# A helical minibinder against an Urb2/Npa2 domain protein

The target was the nucleolar 27S pre-rRNA processing Urb2/Npa2 C-terminal domain-containing protein of Orbilia oligospora.

Target sequence: MASTDQIFIPTCGIMASILSGQRFRIKNRHGLVTATLEALMNLLFIPRVTGRKKSDTEIHPPWLANAKSWTVTKEAAVSYCRLLTMLCDPSTSSVRMNRKSDNLSSATVAARKAVEPHVPGILKRYINLNLSHHLTSDVRAALTPGLYAMFDVMQESTLRSLNMSLDNPGRVVFKALYEDWNKFGKWAD

Starting minibinder, 67 residues: MITDIILNILLKVDDMEDEEEAKEIIKEVKEIAEEYKSDPEKSKIFQFFKLLVKTKFDERGIDVDIN

Predicted complex (target, then binder):
Amino acid sequence: MASTDQIFIPTCGIMASILSGQRFRIKNRHGLVTATLEALMNLLFIPRVTGRKKSDTEIHPPWLANAKSWTVTKEAAVSYCRLLTMLCDPSTSSVRMNRKSDNLSSATVAARKAVEPHVPGILKRYINLNLSHHLTSDVRAALTPGLYAMFDVMQESTLRSLNMSLDNPGRVVFKALYEDWNKFGKWAD
Amino acid sequence: MITDIILNILLKVDDMEDEEEAKEIIKEVKEIAEEYKSDPEKSKIFQFFKLLVKTKFDERGIDVDIN
């Protein structure tokens, strides 16, 4: 039961350390960061009851997918959610360039702008996984702040383009997420 | 120091231009995995990043045995 937490949570901790203390080394490598976050996201989803072994191995590594005790905990989801918020709402210390408060504010705005083009891919992955796999209610609730952080960083034109890139089932999921964010997440500061 | 080691590997994979660089990265990954063999927590963490490396190689069409 706890074996997945022994791997997943420390792995998220390493990524958190990179995002918080070594962000300057990845500032031009957001493709690398998003690929890593998508790989970690895959591990939060449980295969639907299909009986197809290939479905399980497509989002989990073969050597991990064969572990009968792979379970997803709320604590794992919280650890991952922190990565999303750190990416999309970086702390001033993680983007530190500052000699003045104006410079600090500008660095934070620049960091969010640099991240924005990559966030649609992460959210699209989440939507598609919801359509093909199972996410327990505890995990889904724990991820909500990270979903809000992703919506917060995207401009309306980016959100519109993401929605247009989805098929009909994906648009239904996106609309539900967007309405939830618009109602409860916007201006939640 | 595991964070620095992992970040360095990920950056090398991201910068990789050809199969010879991939083979050198795989050699390094295998050496680090062997070094961590006696540390269960680091070994488990590193196994996950081996998957990420393998995924990036598959994207590039580089078929190497990471085990």

The site combined a largely nonpolar helical surface (target I7, T11, I14, M15, I18, L32, T36, A39, L40 and L43), a basic patch (target R25 and R29) and a loop (target H60 to W63). Binder helix 1 ran from target I14 to the arginines, while helix 3 covered the nonpolar surface and reached the loop. All structures and binding effects here were predicted, and none of these binders was made or assayed.

Each trial modified the incumbent, the best design up to that point. Residues belong to the binder unless identified as the target's.

## Helix 1 and the basic patch

In trial 1, L7V/E41A decreased predicted affinity. L7 had lain against target I18, Q22 and R25, and the shorter valine no longer reached target Q22. A41 gave up a marginal contact with target P10, while T3 and F49 both lost target I14. Thinner packing was a plausible cause.

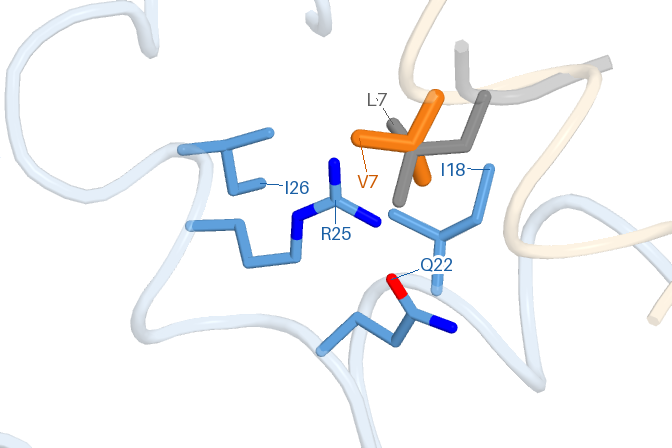
L7V beside target I18, Q22 and R25, with the old side chain gray, the new one orange and target residues blue. Only one of the repeated predictions is pictured each time, with dashes for its possible hydrogen bonds; the text counts only contacts that most of the models share.

Trial 2, L7Y/F49T, scored far below the incumbent. The binder could not be placed reliably, so its new contacts were unknown. Tyrosine may have crowded the leucine's site, or threonine may have been too small to replace F49 against target T11, I14 and M15.

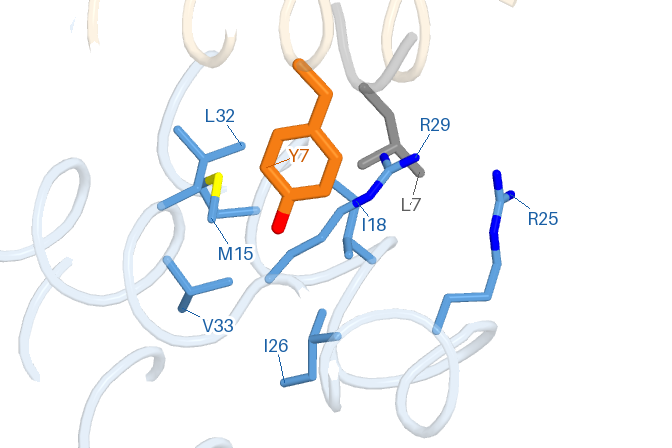
L7Y among target M15, I18, R25, R29 and L32.

D4E/L10F was predicted to be harmful in trial 3. Position 4 exchanged a hydrogen bond to target Q22 for a salt bridge to target R25. F10 kept target L32 and added target T36, but D14 lost its contact with target L32. These apparent gains left the decline unexplained.

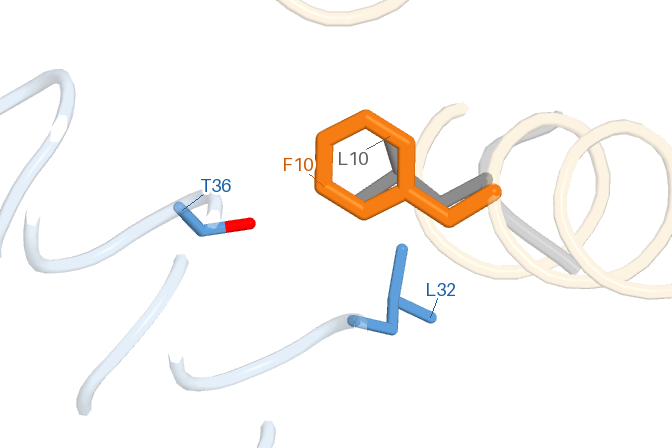
L10F next to target L32 and T36.

With D14E/K44T, in trial 4, predicted affinity decreased sharply. D14 had paired with target R29 and rested on target L32, while K44 had touched target I7. The variant's binding geometry was too uncertain to show what changed, and the starting design remained the incumbent.

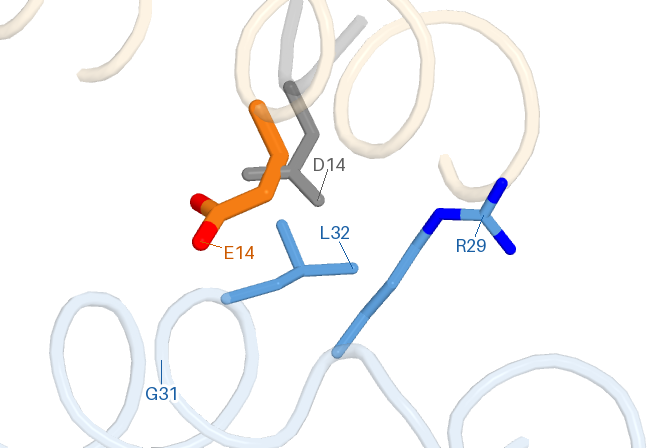
D14E near target R29, G31 and L32.

## Helix 3 and the target loop

Trial 5, E41I, scored far above the incumbent and replaced it. The glutamate had grazed target P10, and the isoleucine only brushed target A2 and Q6, although L51 gained target I59. Removing a charge beside a nonpolar surface may have helped, but the contacts did not account for so large a gain.

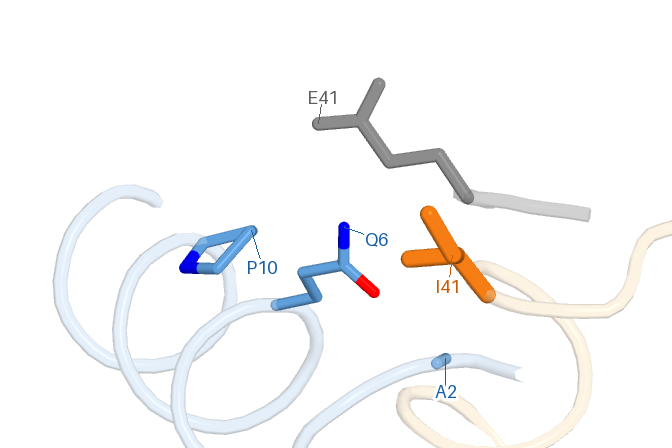
E41I with target A2, Q6 and P10.

In trial 6, L51F decreased predicted affinity. The ring retained the leucine's contacts with target I59 and P61 and added target H60. However, K44 lost both its packing and its backbone hydrogen bond with target W63, suggesting that extra bulk altered the fit along the loop.

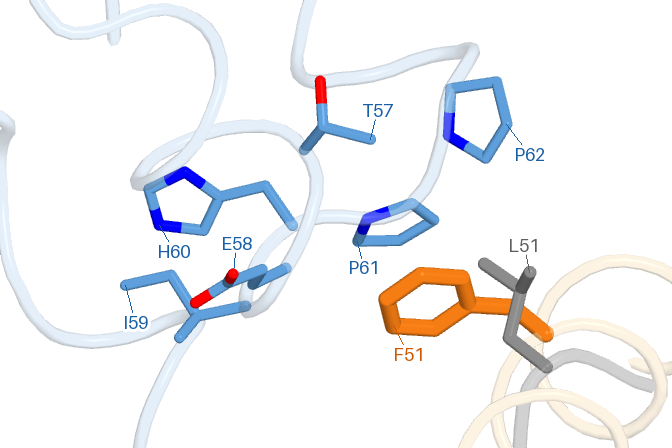
L51F against target I59, H60 and P61.

Trial 7, L51F/L52I, also scored below the incumbent. F51 spread across target E58 to P61, while position 52 kept target T36 and traded target I59 for target A39. Both designs with F51 thus touched more of the target yet fared worse, consistent with leucine fitting better.

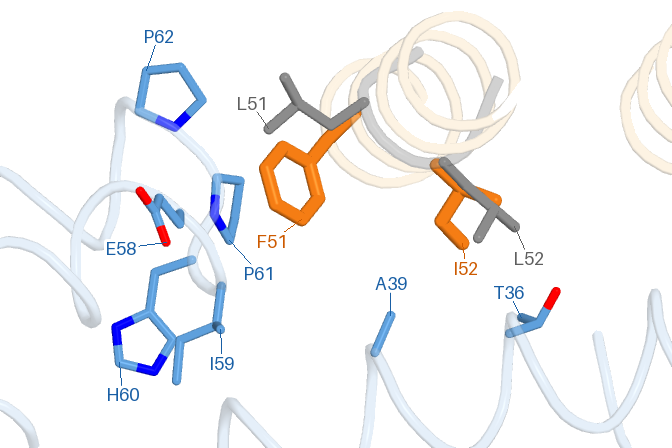
L51F/L52I with target T36, A39 and E58 through P62.

T3Q/F48Y was predicted to be very harmful in trial 8. Position 3 moved from target I14 and I18 to target S17. F48 had nestled among target T11, A39, L40, L43 and I59; tyrosine hydrogen-bonded to the backbone of target A39 and touched target L40, L43 and P61. F49 meanwhile lost target T11, I14 and M15. Either substitution could have disturbed the nonpolar packing.

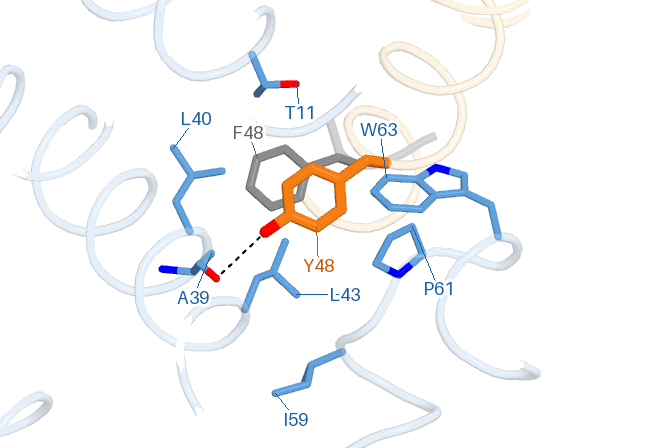
F48Y amid target A39, L40, L43 and P61.

## The nonpolar surface and its borders

Trial 9, L10V/L11R, greatly decreased predicted affinity. V10 still met target L32 and R11 still met target R29, but N8 lost its hydrogen bond to target R25, which instead formed a salt bridge with D4. Placing a positive charge beside the basic patch may have been costly, as may shrinking position 10.

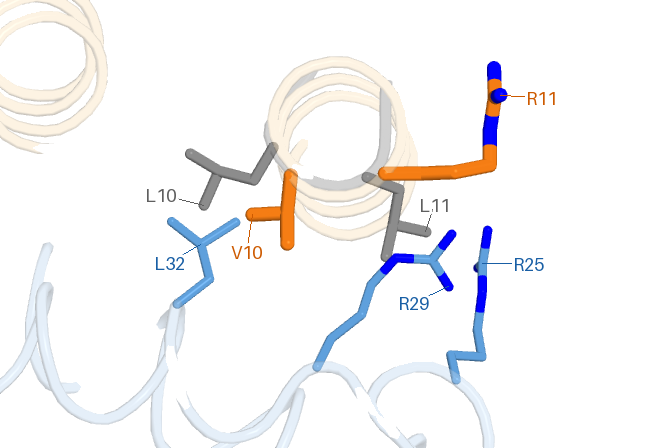
L10V/L11R facing target R25, R29 and L32.

F49D alone, in trial 10, scored far below the incumbent. The phenylalanine had covered target T11, I14 and M15, whereas aspartate made no lasting contact. K44 also lost target W63, and L51 lost target I59. A short carboxylate, costly to strip of water, was probably a poor match for this surface.

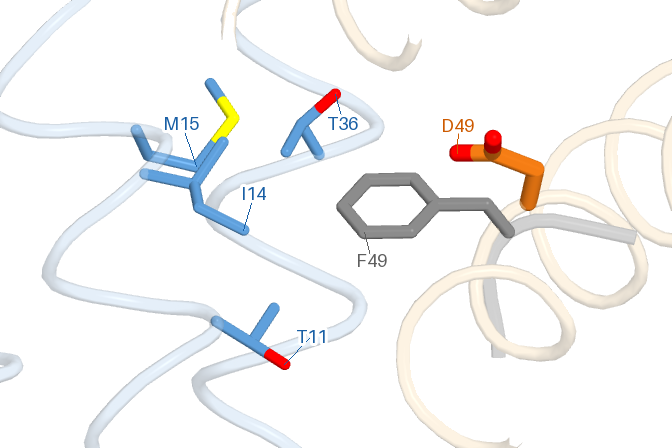
F49D opposite target T11, I14 and M15.

In trial 11, F48L/N67D was predicted to be strongly harmful. L48 kept target T11 and L43 and added target P61, but relinquished target A39, L40 and I59. Position 67 had no persistent contact in either form. The contacts did not establish which substitution was responsible.

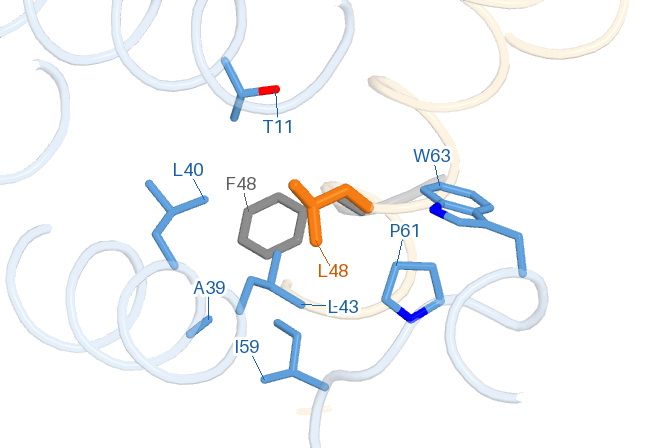
F48L surrounded by target T11, A39, L40, L43 and P61.

K44M/Q47E left predicted affinity essentially unchanged in trial 12 and was not retained. Methionine reproduced the lysine's contacts with target I7 and W63, including the backbone hydrogen bond, while position 47 shifted from target W63 to target P62. The lysine's charge appeared dispensable here.

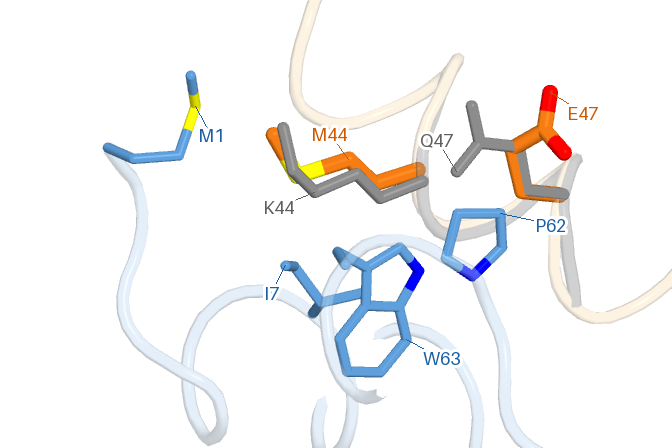
K44M/Q47E alongside target I7, P62 and W63.

Trial 13, F49M, brought a large decrease in predicted affinity. Although nonpolar, methionine failed to settle on target T11, I14 or M15, and T3 lost target I14. Together with F49D, this suggested that the site rewarded the ring's breadth and rigidity as well as its hydrophobicity.

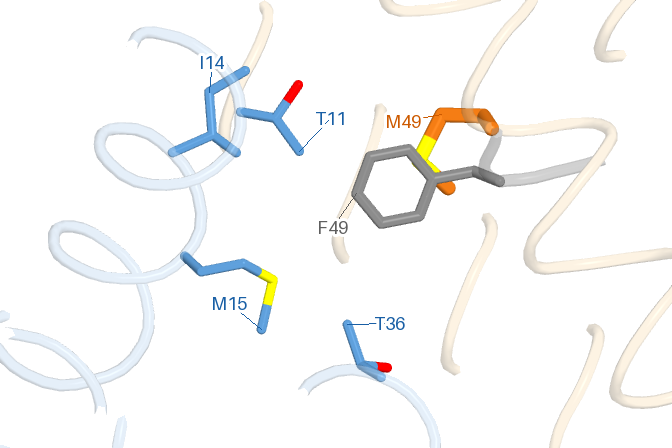
F49M near target T11, I14, M15 and T36.

In trial 14, F48L/K56I increased predicted affinity, and both substitutions joined E41I in the incumbent. K56 had only skimmed target A35, whereas isoleucine packed against target A35 and T36. L48 met target I7, T11, L43 and P61, and L52 took up target A39 and L40, which F48 had covered. L10 gained target M15, although F49 lost target T11 and I14 and K44 lost its backbone hydrogen bond.

The contrast with trial 11 showed that the fate of F48L depended on its partner. Added nonpolar packing at position 56 may have supported a different seating of helix 3, but neither substitution was tried alone.

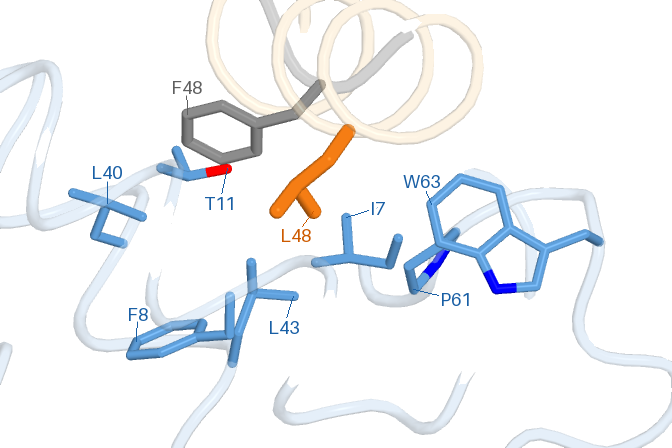
F48L among target I7, T11, L43 and P61.

## The rim of the interface

K50L/E59K was predicted to be harmless in trial 15, but was not adopted. Position 50 made no stable contact before or after. E59 had formed a salt bridge with target R125, and lysine paired with target E38 instead. Having partners of either sign nearby probably made the charge reversal tolerable.

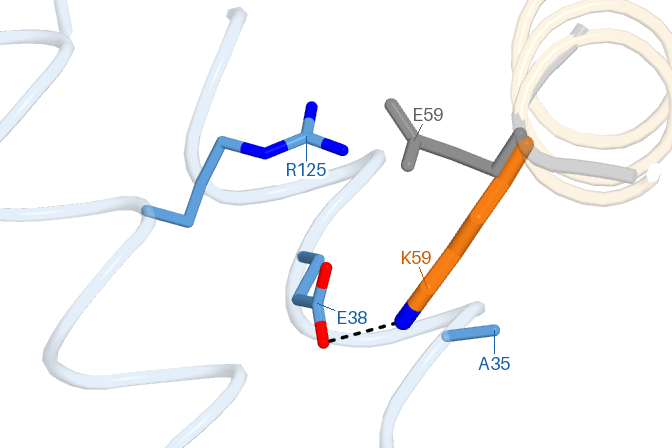
E59K with target A35, E38 and R125.

Trial 16, D4Q/K44G, scored about level with the incumbent, which stayed. Q4 hydrogen-bonded to target R25 in place of a faint contact with target Q22. Glycine surrendered most of the lysine's packing on target I7 and W63, while L48 gained target F8. The effects may have been small or may have cancelled.

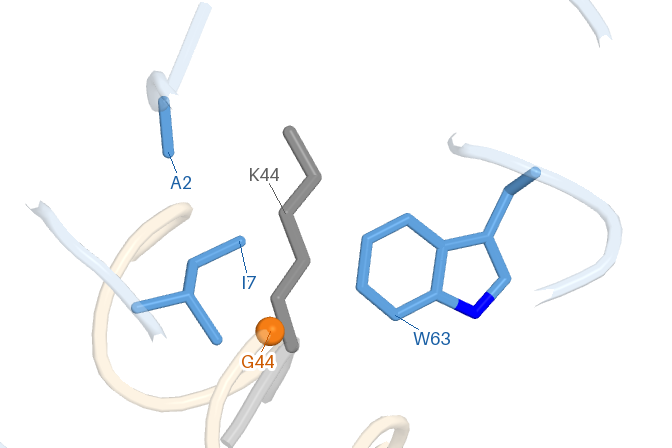
K44G beside target A2, I7 and W63.

In trial 17, N8D/T55Y made no appreciable difference to predicted affinity and was not carried forward. D8 turned a hydrogen bond with target R25 into a salt bridge. Y55 kept target A39, reached target N42 and hydrogen-bonded to target E38. These gains were perhaps offset at E59, which lost target R125 and approached the like charge of target E38.

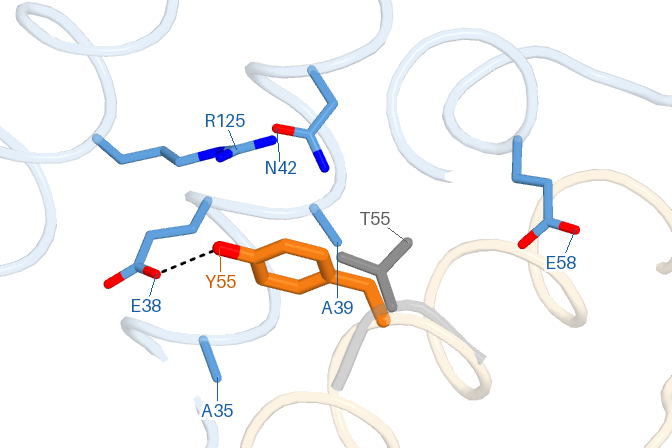
T55Y near target E38, A39, N42 and R125.

## The interface as a whole

The best design carried E41I/F48L/K56I and scored far above the start, with a confidently modelled interface.

Final sequence: MITDIILNILLKVDDMEDEEEAKEIIKEVKEIAEEYKSDPIKSKIFQLFKLLVKTIFDERGIDVDIN

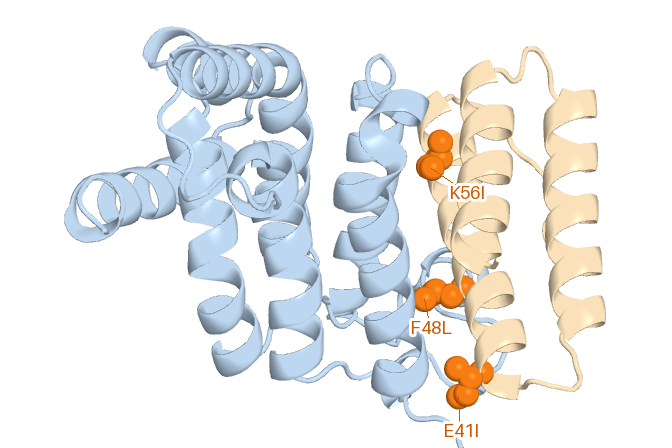
The final complex, with the target pale blue, the binder pale orange and the E41I/F48L/K56I side chains as orange spheres.

The predictions favored a nonpolar face on helix 3. The clearest evidence supported isoleucine over glutamate at 41, phenylalanine over aspartate or methionine at 49, and leucine over phenylalanine at 51. L48 and I56 were favored as a pair, with L52 covering target A39 and L40.

On helix 1, the favored design kept leucines at 7, 10 and 11, a hydrogen-bonding side chain at 8 for target R25, and aspartates at 14 and 15 for target R29. These preferences were less certain, resting on modelled contacts and paired substitutions. Positions 4, 8, 44, 47, 50, 55 and 59 tolerated change in some combinations.

The predictions argued against removing the ring at 49 or adding one at 51 and, more tentatively, against tyrosine at 7 or 48 and a positive charge beside target R29. New hydrogen bonds and salt bridges did not reliably raise predicted affinity; both improvements came in designs that replaced a charged residue on helix 3 with isoleucine.